# Substitutions in a nanobody against a BolA-like protein

The target was a BolA-like protein from Agaricomycetes: MSAQSPPTSSSSEGPVAKSIKEKLTSLLRPSELTVTNDSWQHRHHAAMRAQGGGNGETHFTVQVVSEEFKGKTTMQRHRMIYSALSDEMSAGLHALSLKTKTSEELRKAEEGRTQS

The starting nanobody was: QVQLQESGGGLVQPGGSLRLSCAASGRTFNVIASSWFRQAPGKEREFVATAYEIIDMTFYADSVQGRFTVSRDNAKNTVYLQMNSLKPEDTAVYYCAIRQLLEDGSQKDYWGQGTQVTVSS

Computed backbone of the complex, before any changes:
């Protein structure tokens, strides 16, 4: 009698999100990196999502804090990231929102929200 | 701010061609991407093609690869979708979208109202 291990499956985070995290970590060595899958905001959850082609990963928000952004304009920072993710764009990623900061910029933003 | 006006849709026979235009008015600087989507009756909107101006690359859905070409005329501030070898399955309302990086670092999406393409004999 033999019992076989169940086949592996991963469903908590899709392959596109994992690829984005891996590539941006390598590119930017960030002190903070958040990759949020926003695709649900454009589809009803009841769509069954048995999924036929990665269409559950088409919209992301990426927040990244990296010293590699020092001296770069926001457009230059966006160019760095979009260039690094060209494979994901080929696979159907078409809505990528970016929030890019250095550590100094993050510190200043947090000080600005403090009252008095 | 930015207004998009699509044109060039219509009725065409299978195997025919159409060129869609998406003219942008207003301030169109720092464009990240210009995209085409489509929606057939009773179906979800699906991606067709994107020109990522920010990295000078283009990408296409598998269903249109090799038949459709996205391009941009910067002097006319217009994005085009050349559609060749059209099939009945290409029948849909086609939407243009532009993503712009604003000076405050935020991103803004603008959408056109759509143009109907019907491929039928």
């Amino acid at each position: 009698m033999s019992a076989q291990s169940p086949p592996t499956s991963s469903s908590s985070e899709g392959p596109v999100a994992k690829s984005i995290k891996e590539k941006l970590t390598s590119l930017l060595r960030p002190s903070e990196l958040t990759v949020t899958n926003d695709s649900w905001q454009h589809r009803h959850h009841a769509a069954m999502r048995a999924q036929g082609g990665g269409n559950g990963e088409t919209h992301f928000t990426v927040q990244v804090v990296s010293e590699e952004f020092k001296g770069k304009t926001t457009m230059q920072r966006h160019r760095m990231i979009y260039s690094a993710l060209s494979d994901e764009m080929s696979a159907g990623l078409h809505a990528l929102s970016l929030k890019t900061k250095t550590s100094e910029e993050l510190r200043k933003a947090e000080e600005g929200r403090t009252q008095s | 701010q930015v207004q998009l006006q699509e044109s060039g849709g219509g009725l065409v026979q299978p195997g025919g061609s159409l060129r869609l235009s998406c003219a942008a008015s207003g301030r169109t600087f720092n464009v990240i991407a210009s995209s085409w989507f489509r929606q057939a009756p009773g179906k979800e909107r699906e991606f067709v093609a994107t020109a990522y101006e920010i990295i000078d690359m283009t990408f296409y859905a598998d269903s249109v690869q090799g038949r459709f070409t996205v391009s941009r005329d910067n002097a006319k501030n217009t994005v085009y979708l050349q559609m060749n070898s059209l099939k009945p399955e290409d029948t849909a309302v086609y939407y243009c979208a532009i993503r712009q990086l604003l000076e405050d670092g935020s991103q803004k999406d603008y959408w056109g109202q759509g143009t109907q393409v019907t491929v039928s004999s």

Numbering is sequential along each chain, with no antibody scheme. The site combined a helical face of the target, from Thr74 to Ser90, with loop residue His94 and the strand from Ala95 to Leu98. The binder's CDR1 and CDR2 lay against the helical face, while CDR3 bridged helix and strand. All structures and outcomes here were computed, not measured.

## Val101 and Ile107

Valine in place of Leu101 and isoleucine in place of Gln107, both in CDR3, worsened predicted binding. The shorter Val101 no longer reached target His78, and Ile107 lost the hydrogen bond to the backbone of target Leu98, which a hydrocarbon side chain cannot make. The starting design remained the incumbent.

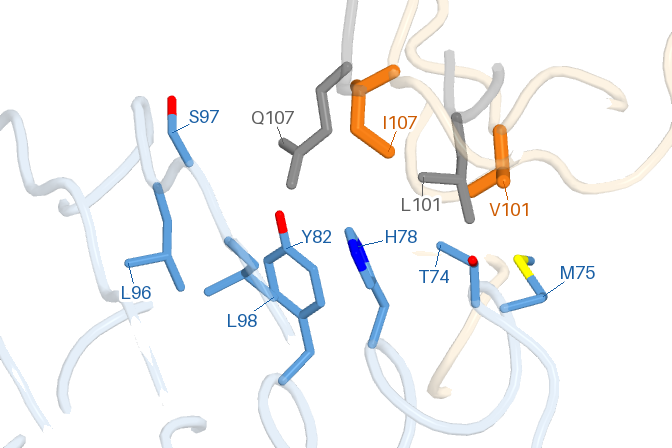
Positions 101 and 107, with old side chains gray and the new valine and isoleucine orange, near target Met75, His78 and Leu98 in blue. Dashes in these pictures mark polar contacts in a single prediction; the text goes by what most predictions agree on, which may be fewer bonds.

## Val55 and Phe101

Bearing valine in place of Ile55 and phenylalanine in place of Leu101, the binder was predicted to bind less strongly. Ile55, in CDR2, had rested on target Tyr82, Ser83 and Met89. The variant could not be placed reliably, so lost packing at 55 and crowding at 101 were only possibilities.

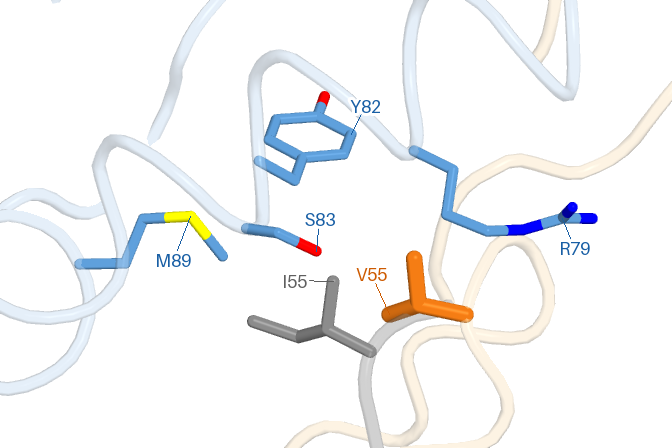
Valine in place of Ile55, with target Tyr82, Ser83 and Met89.

## Asp55 and Leu57

Aspartate in place of Ile55, with leucine in place of Met57, was a probable large impairment. Met57 had touched target Ser86. No dependable pose emerged, but burying a charge where isoleucine had covered target Tyr82 and Met89 would plausibly be costly.

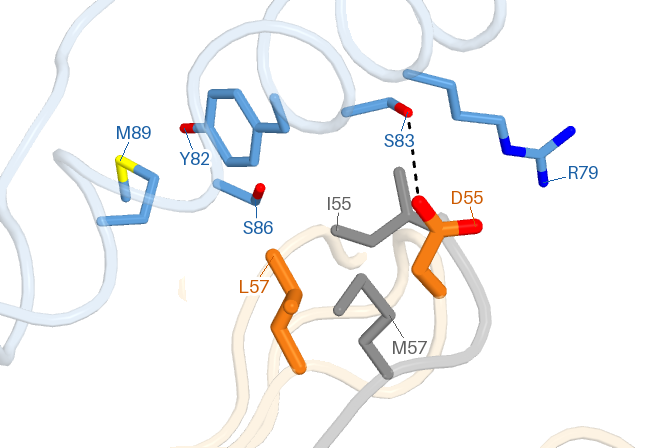
Aspartate at 55 and leucine at 57, with target Tyr82, Ser86 and Met89.

## Ile31 and Pro58

Isoleucine in place of Val31 and proline in place of Thr58 made modelled binding worse. Neither position held the target firmly before or after, but neighbouring Met57 lost its contact with target Ser86. Proline may have distorted the CDR2 backbone.

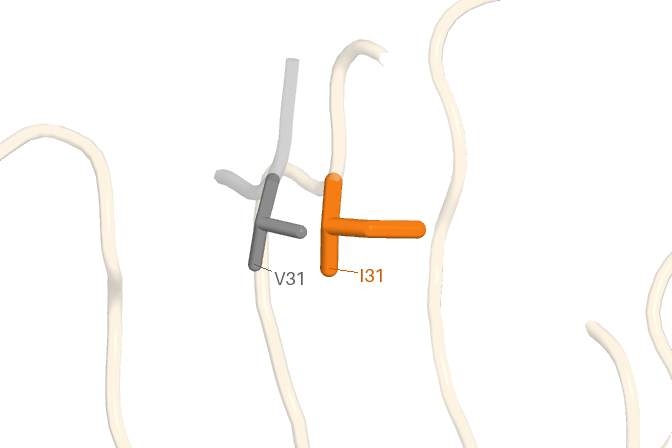
Isoleucine in place of Val31, with no target residue close enough to draw.

## Ser32 and Asn59

With serine in place of Ile32 and asparagine in place of Phe59, the binder was expected to bind far less strongly. Ile32 had met target Tyr82, and Phe59 had covered target Met89 and Ser90. The new arrangement was uncertain, though both polar replacements probably gave up hydrophobic packing.

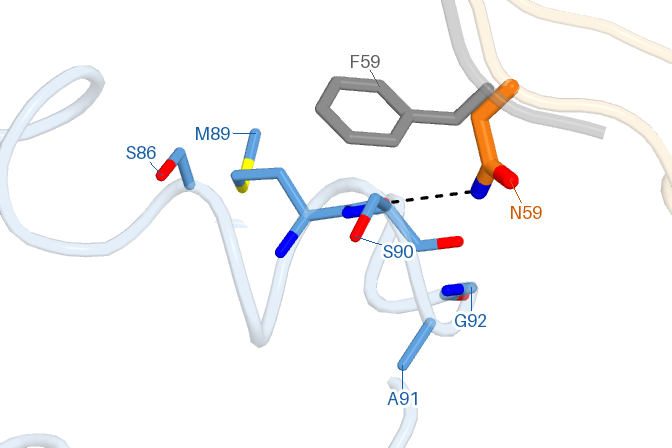
Asparagine in place of Phe59, with target Ser86, Met89 and Ser90.

## Met52 and Ile99

Methionine in place of Tyr52 and isoleucine in place of Arg99 brought a predicted impairment. The substitutions removed a ring lying against target Tyr82 and Met89 and a hydrogen-bond donor to the backbone of target Leu96. Either loss could have mattered, and the new contacts were unresolved.

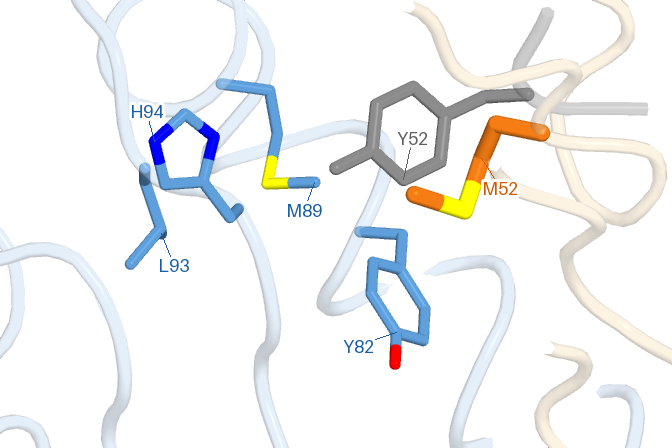
Methionine in place of Tyr52, with target Tyr82 and Met89.

## Phe99 and Gln105

Phenylalanine in place of Arg99 and glutamine in place of Gly105 left predicted binding about the same. Phe99 traded the backbone hydrogen bond for packing along target Ala95 to Ser97, and Gln105 hydrogen-bonded to target Thr74. The binder shifted, gaining bonds to target His94 and His59 but losing packing on His94 and Ser86. Gains and losses apparently cancelled, and the incumbent stayed.

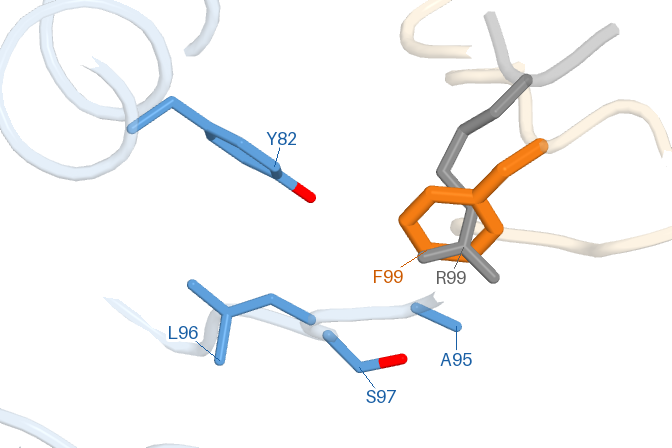
Phenylalanine in place of Arg99, with target Ala95, Leu96 and Ser97.

## Phe52 and Pro107

Carrying phenylalanine in place of Tyr52 and proline in place of Gln107, the binder had far weaker computed binding and no trustworthy pose. Position 52 lost only a hydroxyl, whereas proline removed the amide that had bonded to target Leu98 and may have bent CDR3. Their effects could not be separated.

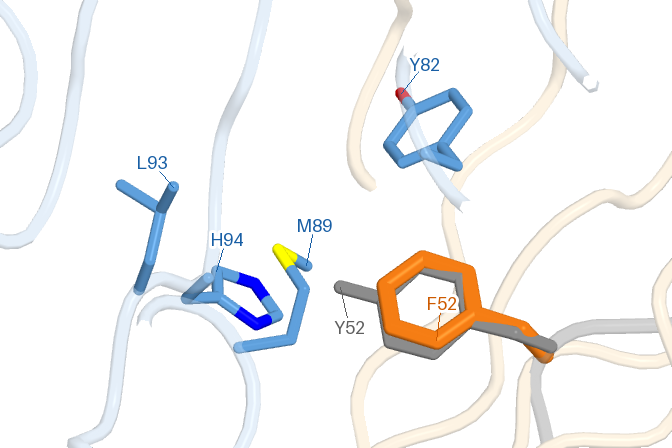
Phenylalanine in place of Tyr52, with target Tyr82, Met89 and His94.

## Asp30 and Leu59

Aspartate in place of Asn30, with leucine in place of Phe59, was a probable wash and was not kept. Asp30 still touched target Met75, and Leu59 still covered target Met89 and Ser90, suggesting that an aliphatic side chain could serve there. Binder Met57 gained contact with target Met89, while the bonds to the target backbone at Leu96 and Leu98 disappeared.

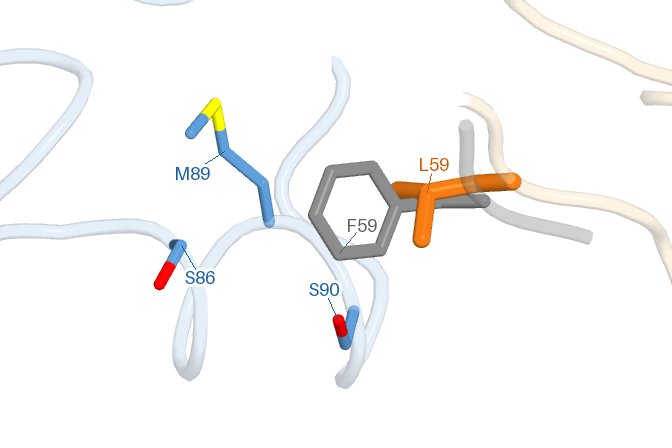
Leucine in place of Phe59, with target Ser86, Met89 and Ser90.

## Lys99 and Thr105

Lysine in place of Arg99 and threonine in place of Gly105 improved predicted binding. Lys99 kept the positive charge but bonded to target Ser97 instead of the Leu96 backbone, and Thr105 rested on target Thr74, which glycine had only grazed. Binder Ile55 gained target Arg79, while binder Gln107 added a hydrogen bond to target Tyr82 and packing against Leu98. Together the substitutions seemed to seat CDR3 more closely, and this variant became the incumbent.

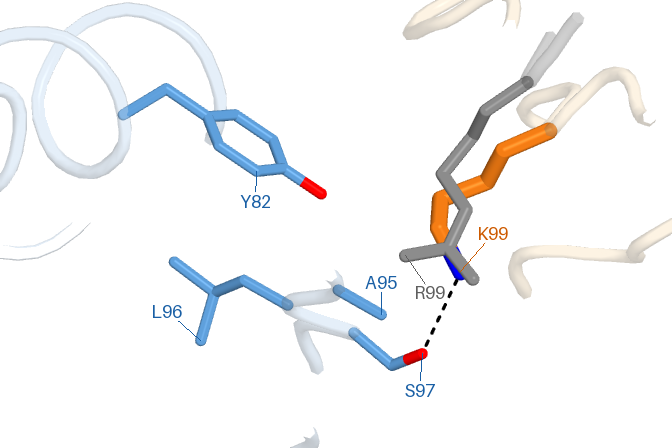
Lysine in place of Arg99, with target Tyr82, Leu96 and Ser97.

## Ser52 and Leu59

With serine in place of Tyr52 and leucine in place of Phe59, the binder was predicted to bind far less strongly than the new incumbent. The pose moved and both positions left target Met89, Ser52 meeting target Leu93 and Leu59 merely brushing target Gly92. Leu59 had been tolerated earlier, which cast suspicion on losing the tyrosine ring, although the background differed.

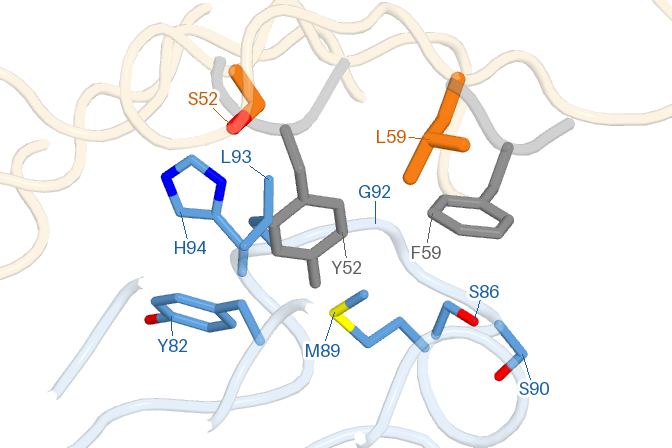
Serine at 52 and leucine at 59, with target Tyr82, Met89, Gly92 and Leu93.

## Val54 and Phe101

Valine in place of Ile54, with phenylalanine in place of Leu101, was a probable severe impairment. Ile54 had nestled among target Met75, His78, Arg79 and Tyr82, and the variant found no convincing placement. Valine may have underfilled that patch, but both variants containing Phe101 had fared poorly, so its bulk was also suspect.

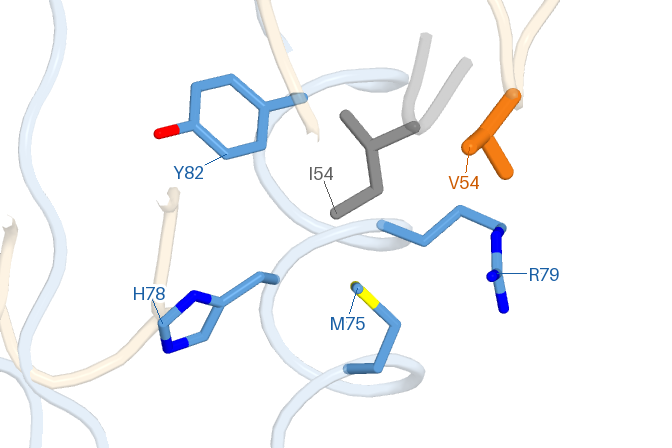
Valine in place of Ile54, laid onto the earlier design's pose, with target Met75, His78, Arg79 and Tyr82.

## Met101 and Val105

Methionine in place of Leu101 and valine in place of Thr105 worsened computed binding. Met101 still lay against target Thr74 and Met75, and Val105 against Thr74, so the contacts did not explain the result. Methionine's flexibility or the missing threonine hydroxyl might have contributed.

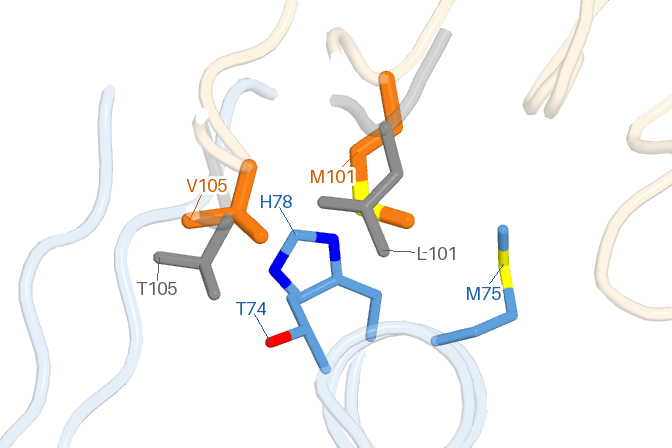
Methionine at 101 and valine at 105, with target Thr74, Met75 and His78.

## Leu31 and Ser50

Bearing leucine in place of Val31 and serine in place of Thr50, the binder was predicted to bind more strongly. Leu31, in CDR1, only skimmed target Met75, as valine had, and Ser50, in CDR2, gave up a marginal contact with target His94. The contacts offered no explanation, though the loops may have settled differently. Both substitutions passed into the incumbent.

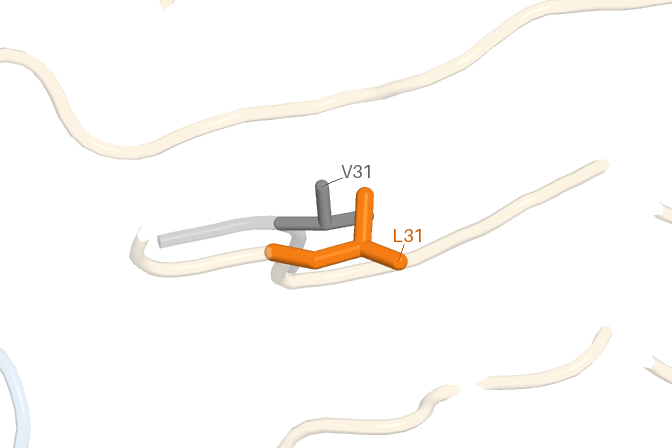
Leucine in place of Val31, with no target residue near enough to show.

## Phe30 and Ser55

Phenylalanine in place of Asn30 and serine in place of Ile55 produced a large predicted impairment. Phe30 kept the contact with target Met75, but Ser55 hardly reached target Tyr82 and Ser83 and lost Arg79. A small polar side chain probably left that stretch of helix poorly covered.

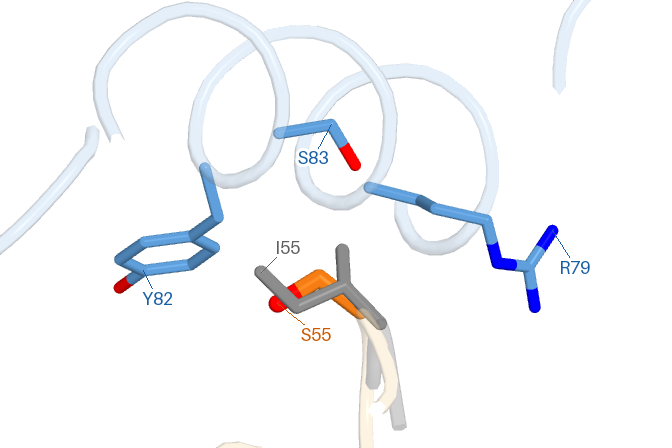
Serine in place of Ile55, with target Arg79, Tyr82 and Ser83.

## Arg106 and Leu107

Arginine in place of Ser106 and leucine in place of Gln107 made modelled binding worse. Position 106 had no lasting target contact either way. Leu107 still touched target His78 and Ser97 but lacked glutamine's hydrogen bonds to His78, Tyr82 and the Leu98 backbone, and binder Lys99 lost its bond to target Ser97. Packing alone apparently could not replace this polar network.

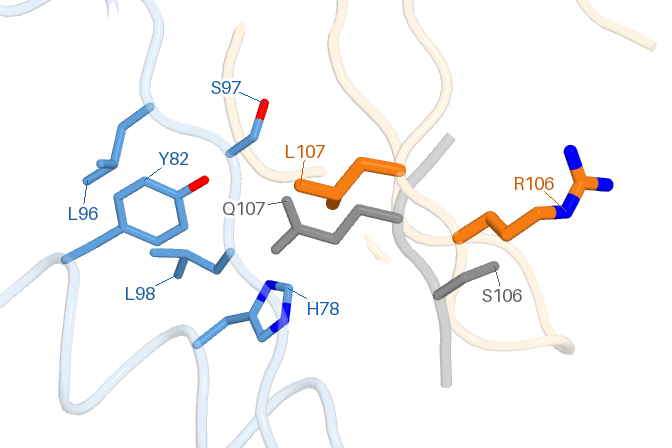
Arginine at 106 and leucine at 107, with target His78, Tyr82, Ser97 and Leu98.

## Thr59 and Asp107

With threonine in place of Phe59 and aspartate in place of Gln107, the binder was expected to bind less strongly. In a shifted pose, Thr59 only grazed target Met89 and Ser90. Asp107 kept the bonds to target His78 and Leu98 but lost the Tyr82 bond and glutamine's packing. Both replacements may have been too short.

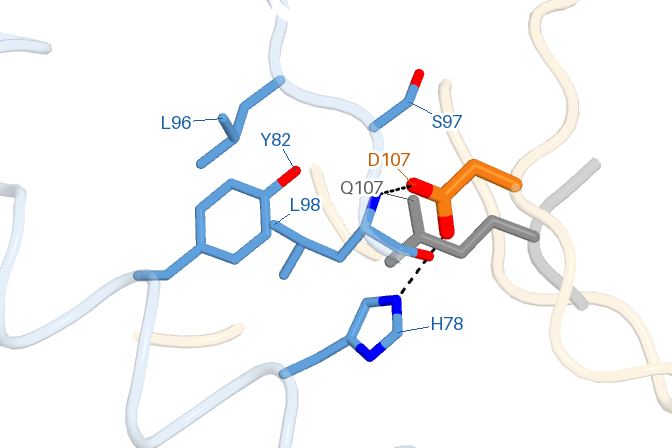
Aspartate in place of Gln107, with target His78, Tyr82 and Leu98.

## Leu54 and Ser105

Leucine in place of Ile54, with serine in place of Thr105, was a probable impairment. Leu54 retained isoleucine's contacts, and Ser105 even added a hydrogen bond to target Thr74, leaving the decline unexplained. Both substitutions removed beta branching, which may have steadied the loops.

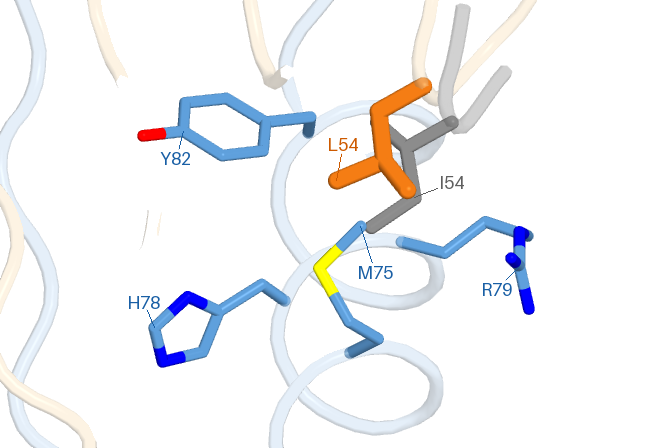
Leucine in place of Ile54, with target Met75, His78, Arg79 and Tyr82.

## Trp59 and Arg99

Tryptophan in place of Phe59 and arginine in place of Lys99 made predicted binding far worse. Both positions kept their contacts, with Trp59 adding a hydrogen bond to target Ser90 and Arg99 another to the backbone of target Leu96. These contacts did not account for the drop, although the larger side chains may have fitted with strain.

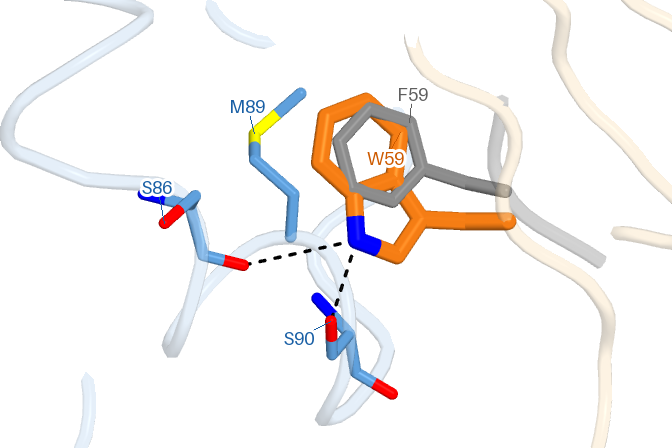
Tryptophan in place of Phe59, with target Ser86, Met89 and Ser90.

## The design with Leu31, Ser50, Lys99 and Thr105

The best design carried these four substitutions, had a confidently modelled interface, and was predicted to bind far better than the start: QVQLQESGGGLVQPGGSLRLSCAASGRTFNLIASSWFRQAPGKEREFVASAYEIIDMTFYADSVQGRFTVSRDNAKNTVYLQMNSLKPEDTAVYYCAIKQLLEDTSQKDYWGQGTQVTVSS

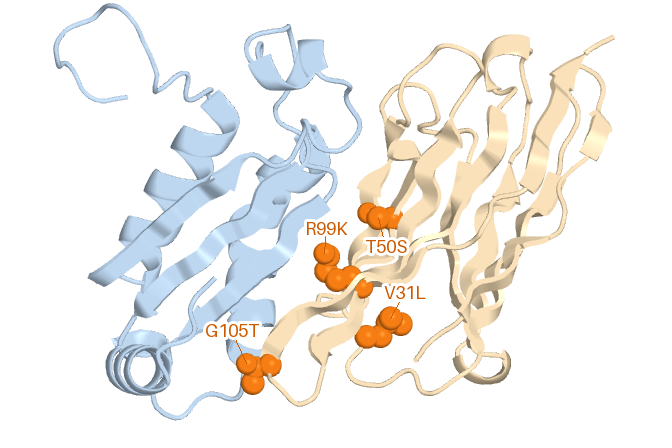
The final complex, with the target pale blue, the binder pale orange and the substituted side chains as orange spheres.

The predictions favored hydrophobic cover of the target's helical face from Met75 to Met89, supplied by binder Ile32, Tyr52, Ile54, Ile55, Phe59 and Leu101. Shape seemed to matter, since even conservative changes at 54, 55 and 101 appeared only in poorer variants, while leucine at 59 was tolerated in one pairing.

Toward the strand, they favored binder Gln107, whose amide could link target His78, Tyr82 and Leu98, and the pairing of Lys99 against target Ser97 with Thr105 against target Thr74. Binder Leu31 and Ser50 helped jointly from the periphery.

Because substitutions came in pairs, individual preferences remained inferences. On that footing, the predictions argued against small polar or charged residues at the hydrophobic positions, extra bulk at 59 or 101, proline at 58 or 107, and any loss of the glutamine at 107.